Reshaping a minibinder for a Chitinivorax DUF3828 protein

The target, a DUF3828 domain-containing protein from Chitinivorax (possibly a single domain of it): MKFTIGGLILLALASLAQANNYEKRVAYYQTLEGMPEYMPTCMAVVDDVISKSKPYDRVGYVDSDQKDVPSYQSASIVPFNQSFSRIKPRKVDKLVTFKAIARKRQQGTQWAALEIRCGLKDGRAIAIDYRETGVLPPAMQ

The starting binder, 63 residues long: MKDKNLERYKETDEKGNVYHVIYDKKNGITVYINTEKATMYIKNKKGDVTKVRLYPEDAEELV

Predicted starting complex, target first:
Amino acid sequence: MKFTIGGLILLALASLAQANNYEKRVAYYQTLEGMPEYMPTCMAVVDDVISKSKPYDRVGYVDSDQKDVPSYQSASIVPFNQSFSRIKPRKVDKLVTFKAIARKRQQGTQWAALEIRCGLKDGRAIAIDYRETGVLPPAMQ
Amino acid sequence: MKDKNLERYKETDEKGNVYHVIYDKKNGITVYINTEKATMYIKNKKGDVTKVRLYPEDAEELV
């Protein structure tokens, strides 16, 4: 028991330190001004889903076209009580819709504009869908 | 194959912000990345600019 207990504690600490990229991303996004409480879980999951996709390797979040306001501040959220997945049905209770961009794996300068759907269950993102909508909208610096 | 259409260099603005710049000669696209602020700007041929928030480690990996 002593040996097992000591081993269990070490495994828990190592797992938390190595497997918590989601938690680190959520914590970062939570620090951003004007961040809706429901968005960081979506952004962290989208970051992971896109980084593992075939066409894209990185995600960014854009200002809105006309107001110099990050797109995550203007994300919509609505009740949603349907299956939300093409591969494995996942019933969610909220649907979050927002804009993002993704870098094409050829690196450099090619970014696609995306529309994201994020399905929440009890405040946690469990389903992601996206579609390419074109080129990036401009914003002044 | 070398990517001879991309130029990479640094710029510093008048406020002292340092940008890593990626200029695509073929498409006329310029990407500016500030790794300290985790921000990116994408400029097209017409001069339209898109401002982008990045996760900090992702910004560092783009440069």

The site includes a target strand running from Arg58 to Val62, a helix bearing Arg25 and Tyr28, and a patch around Thr109, Trp111 and Pro137. The binder's fifth strand pairs with the target's strand, while its helix sits by target Arg58. All structures and binding outcomes here come from computation, not measurement.

Q: In the first round, what does phenylalanine do in place of binder Ile42, which rests on target Trp111?

A: It performs about the same in silico. The ring keeps that contact and reaches target Ala139 and Met140, so there seems to be room but little reward.

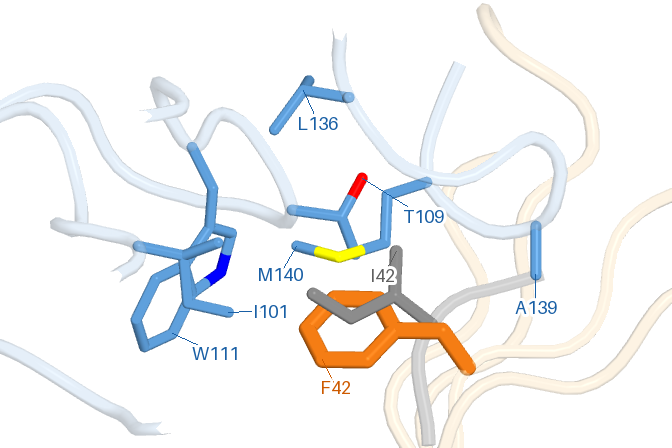
Phenylalanine in place of Ile42 near target Trp111, Ala139 and Met140, with the old side chain gray, the new orange and target residues blue. Throughout, dashed lines are the polar contacts of just the one model drawn; some don't hold up in repeat predictions, and the text doesn't count them.

Q: What about serine in place of binder Ile29, which leans on target Thr109?

A: Predicted binding is essentially unchanged. Serine loses the contact, but binder Leu6 picks it up, perhaps compensating.

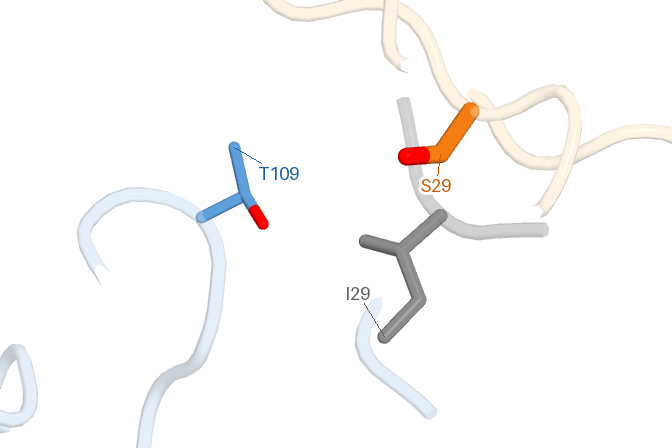
Serine in place of Ile29, beside target Thr109.

Q: Binder Leu62 lies against target Arg58, Arg103 and Trp111. How does arginine fare there?

A: The designs are level by the score. Arginine finds no lasting partner, which suggests the leucine's contacts are dispensable.

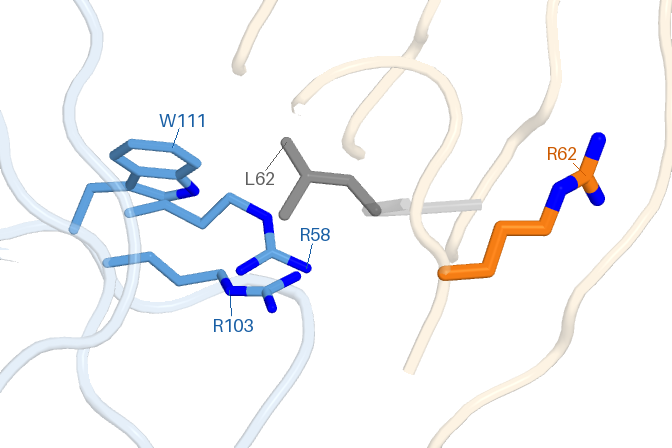
Arginine in place of Leu62, with target Arg58, Arg103 and Trp111.

Q: Binder Arg53 hydrogen-bonds to target Tyr28, touches Leu32 and pairs its backbone with Tyr61; binder Leu54 grazes the target's strand, Tyr28 and Trp111. What follows from histidine in place of Arg53 and glutamine in place of Leu54?

A: The pair is predicted to impair binding. Histidine keeps the hydrogen bonds but not the packing against target Tyr28 and Leu32, and glutamine only skims the surface. Shorter reach at 53 or added polarity at 54 could be responsible.

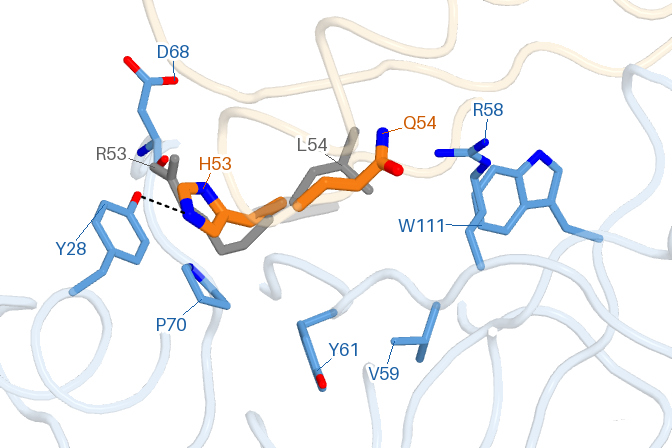
Histidine in place of Arg53 and glutamine in place of Leu54, near target Tyr28, Tyr61 and Trp111.

Q: Binder Pro56 meets target Tyr28. What happens with tyrosine in its place?

A: Little changes in silico. The larger ring meets the same residue, apparently to no advantage.

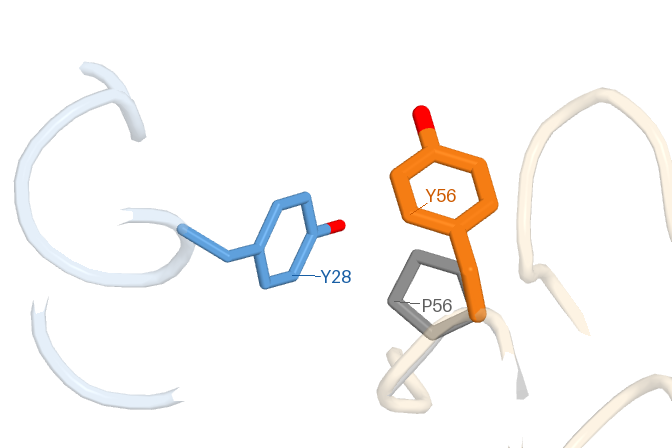
Tyrosine in place of Pro56, beside target Tyr28.

Q: Binder Ile22 brushes target Gly108 and Thr109, while binder Tyr55 nestles against target Arg25, Tyr28 and Tyr29. What if lysine replaces Ile22 and phenylalanine replaces Tyr55?

A: The complex is predicted to be about as stable. Lysine lands near the similarly charged target Arg103, and phenylalanine lies against target Lys24, Arg25 and Tyr28. The tyrosine's hydroxyl seems optional, at least in this pairing.

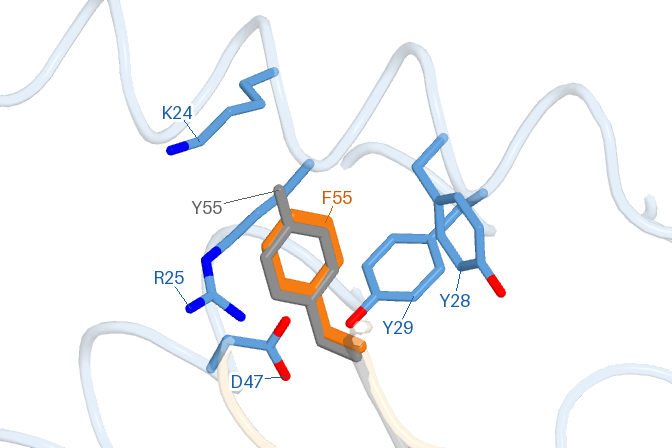
Phenylalanine in place of Tyr55, with target Lys24, Arg25, Tyr28 and Tyr29.

Q: Binder Arg53 and Tyr55 both touch target Tyr28. What comes of glutamine in place of Arg53 with arginine in place of Tyr55?

A: This design is far inferior by the score. Glutamine still hydrogen-bonds to target Tyr28. The new arginine forms a salt bridge with target Asp47 but crowds target Arg25, which loses its bridge to binder Asp58. Charge repulsion is a plausible cause, though losing Arg53 may also matter.

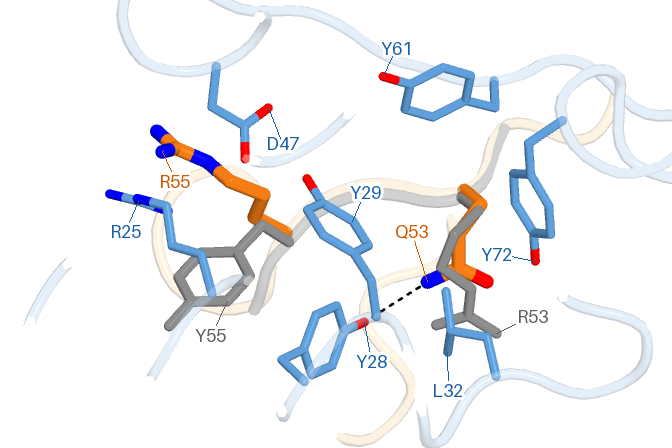
Glutamine in place of Arg53 and arginine in place of Tyr55, near target Arg25, Tyr28 and Asp47.

Q: How about tyrosine in place of binder Ile42, on target Trp111, and aspartate in place of binder Tyr55, against the target's Arg25 helix?

A: Together they leave predicted binding about where it was. The new tyrosine hydrogen-bonds to target Trp111 and the Thr109 backbone. Aspartate gives up the aromatic packing and sits near target Asp47, but forms a salt bridge with target Arg25. Position 55 may accept negative charge more readily than positive, though neither was tested alone.

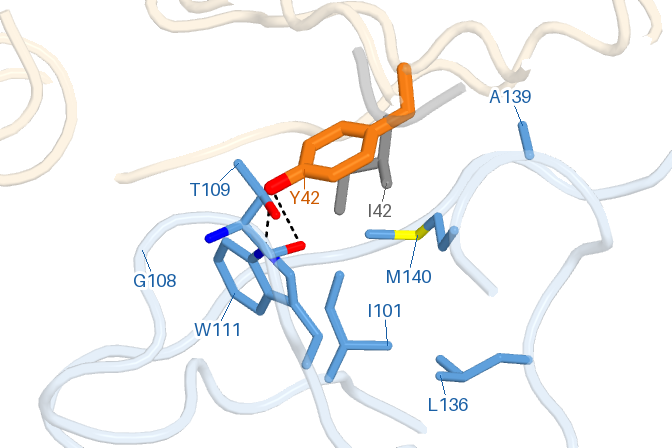
Tyrosine in place of Ile42, near target Thr109, Trp111 and Met140.

Q: Binder Lys51 touches target Asp63 and pairs with its backbone. What does arginine do there?

A: It ties the running best in silico. Arginine keeps the pairing and adds a salt bridge to that aspartate; either basic residue seems to suit this acidic loop.

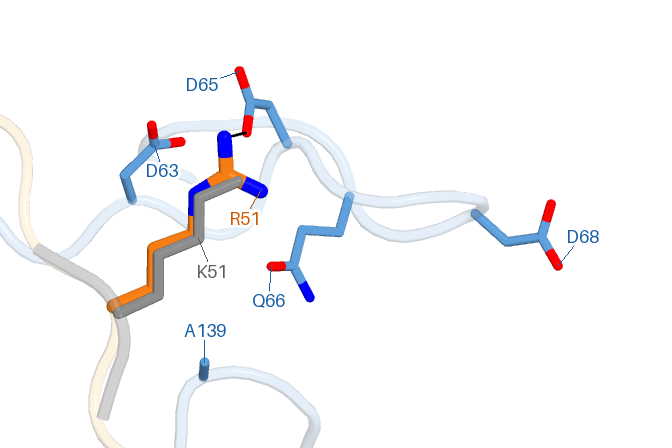
Arginine in place of Lys51, near target Asp63 and Asp68.

Q: Binder Glu61 has a salt bridge with target Arg58. What about glutamine in its place?

A: No real change in binding is predicted. Glutamine hydrogen-bonds to the same arginine, which apparently suffices.

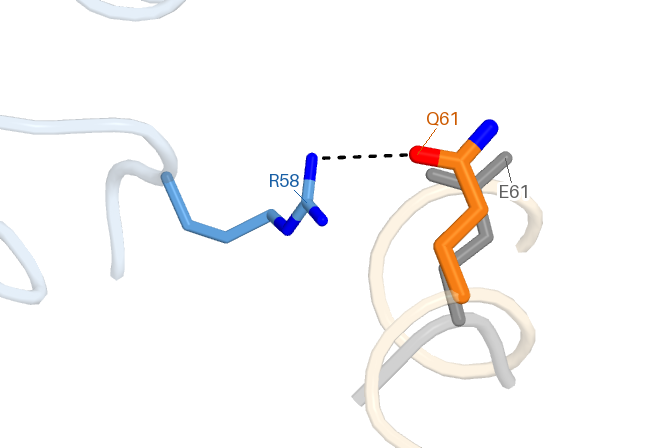
Glutamine in place of Glu61, beside target Arg58.

Q: Binder Met1 has no regular target partner, and binder Asp48 touches target Pro138. What follows from glutamine in place of Met1 and glutamate in place of Asp48?

A: This version outperforms the starting design in silico and becomes the running best, carrying both substitutions forward. Neither new side chain holds a persistent target contact, so the contacts do not explain the gain, and neither can be credited alone.

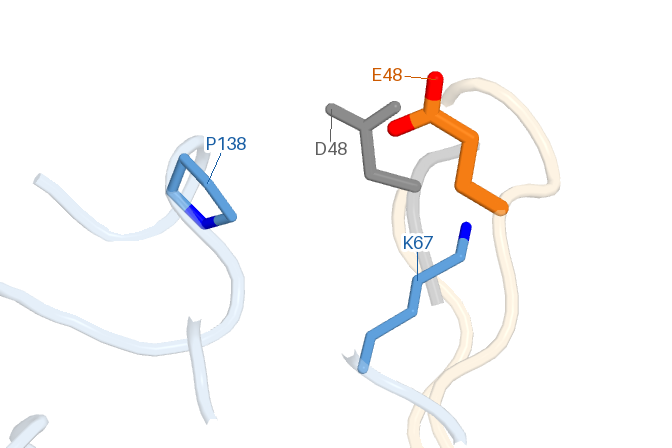
Glutamate in place of Asp48, near target Lys67 and Pro138.

Q: What about isoleucine in place of binder Leu62, against target Arg58, Arg103 and Trp111?

A: It matches the running best by the score. Isoleucine keeps the same neighbours, and given the arginine result, this position looks permissive.

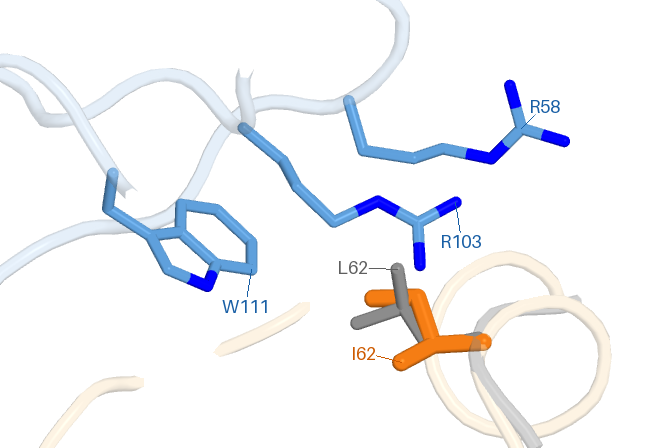
Isoleucine in place of Leu62, with target Arg58, Arg103 and Trp111.

Q: Binder Arg8 stays clear of the target, while binder Asp58 forms a salt bridge with target Arg25, near Asp47 and Arg58. What if histidine replaces Arg8 and glutamate replaces Asp58?

A: Predicted stability holds steady. Histidine also stays clear, and glutamate keeps the bridge while hydrogen-bonding through backbone to target Arg58. Either acid appears to serve.

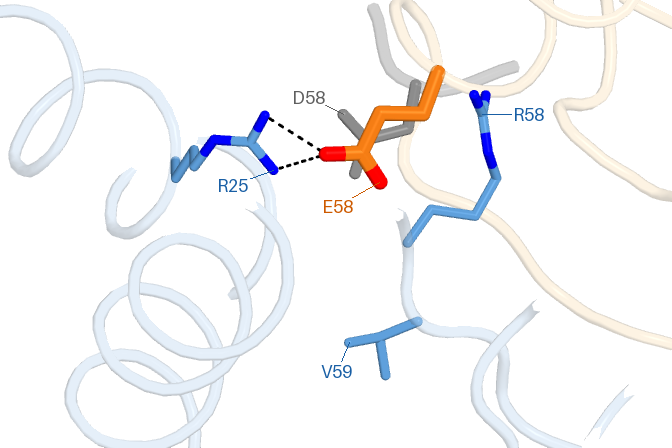
Glutamate in place of Asp58, with target Arg25, Arg58 and Val59.

Q: Binder Thr50 now rests on target Val62. How does alanine fare in its place?

A: It is predicted to stabilize the complex and joins the running best. Alanine settles against target Pro137, and binder Glu48 reaches target Ala139. A small nonpolar side chain may fit this hydrophobic spot more snugly than a branched, polar one.

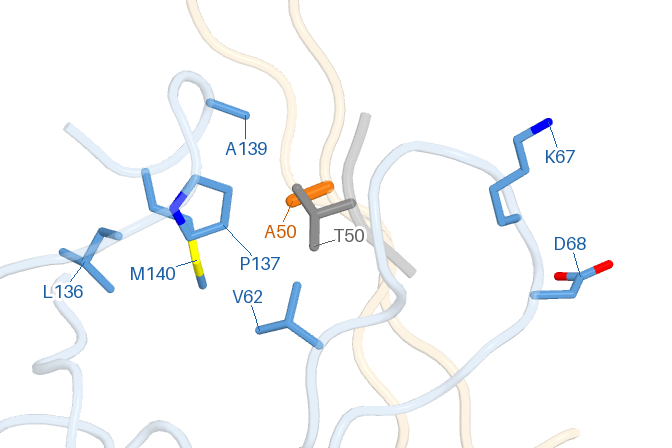
Alanine in place of Thr50, near target Val62, Pro137 and Ala139.

Q: Binder Lys51 now forms salt bridges with target Asp63 and Asp68. What happens with phenylalanine in its place?

A: It underperforms in silico by a wide margin. The backbone pairing survives, but the salt bridges vanish, and binder Arg53 shifts from target Pro70 toward Tyr28 and Leu32. Since arginine was tolerated earlier, the acidic loop probably calls for positive charge.

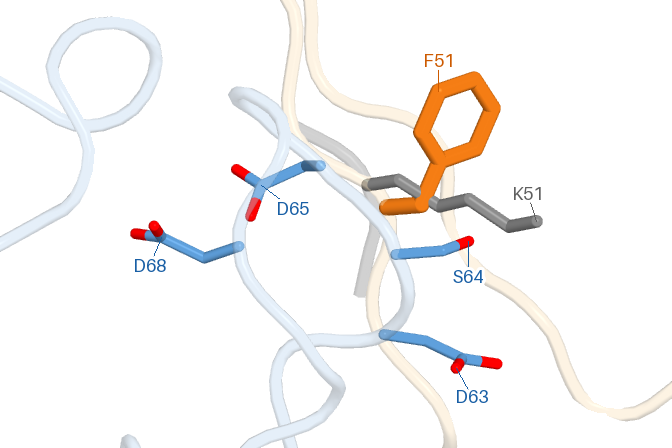
Phenylalanine in place of Lys51, near target Asp63, Asp65 and Asp68.

Q: Binder Val49 just grazes target Ala139. What does isoleucine do there?

A: The result is a draw by the score. Isoleucine's contact is just as faint, so its extra carbon likely goes unused.

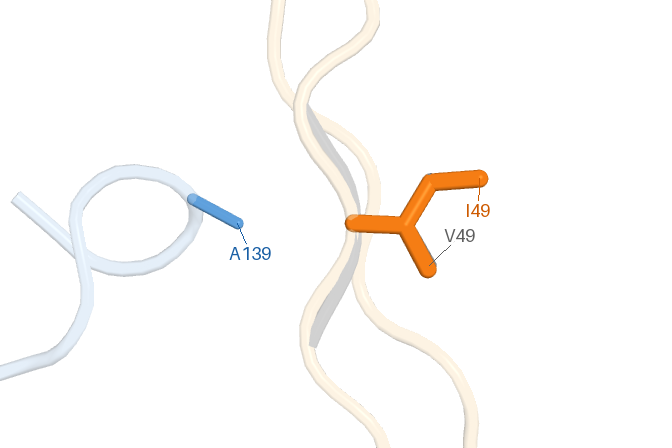
Isoleucine in place of Val49, beside target Ala139.

Q: What if isoleucine again replaces binder Val49, by target Ala139, and aspartate replaces binder Lys2, which has no settled target partner?

A: Binding is predicted to stay much the same. Isoleucine still skims target Ala139, and aspartate touches target Gln107, apparently too peripheral a contact to matter.

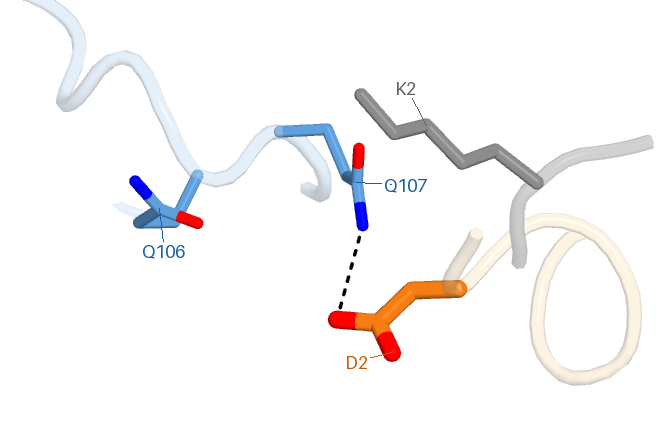
Aspartate in place of Lys2 near target Gln106 and Gln107, with the old binder laid onto the new pose.

The best design overall carries glutamine in place of Met1, glutamate in place of Asp48 and alanine in place of Thr50. It is far superior to the start by the score, and its interface is modelled with confidence.

Its sequence: QKDKNLERYKETDEKGNVYHVIYDKKNGITVYINTEKATMYIKNKKGEVAKVRLYPEDAEELV

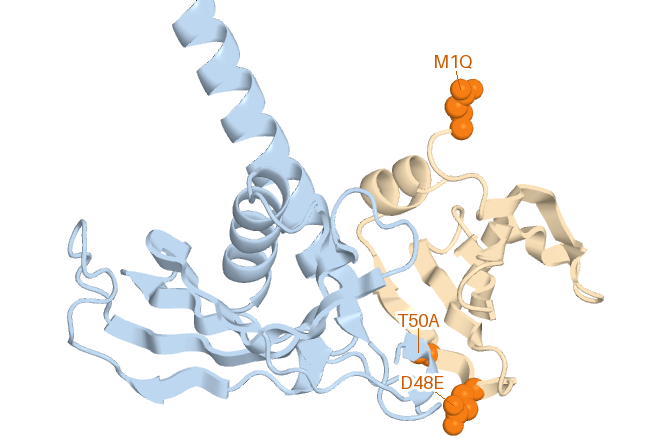
The final complex, with the target pale blue, the binder pale orange and side chains that differ from the start as orange spheres.

The predictions favor an interface centred on binder positions 50 to 53, whose backbone pairs with target Tyr61 and Asp63. Alanine suits position 50, by target Pro137, and position 51 wants a positive side chain for target Asp63 and Asp68. Val52, never varied, covers target Gly60 and Ile101. Arg53 ends up in a salt bridge with target Asp63 and looks worth keeping, although it was only replaced in paired substitutions. Gln1 and Glu48 are best retained together.

Around that core, the models accept an aromatic ring or aspartate at binder position 55 and either acid at 58, all facing target Arg25, while positions 29, 42, 56, 61 and 62 tolerate change. They disfavor phenylalanine at 51, histidine at 53 with glutamine at 54, and glutamine at 53 with arginine at 55.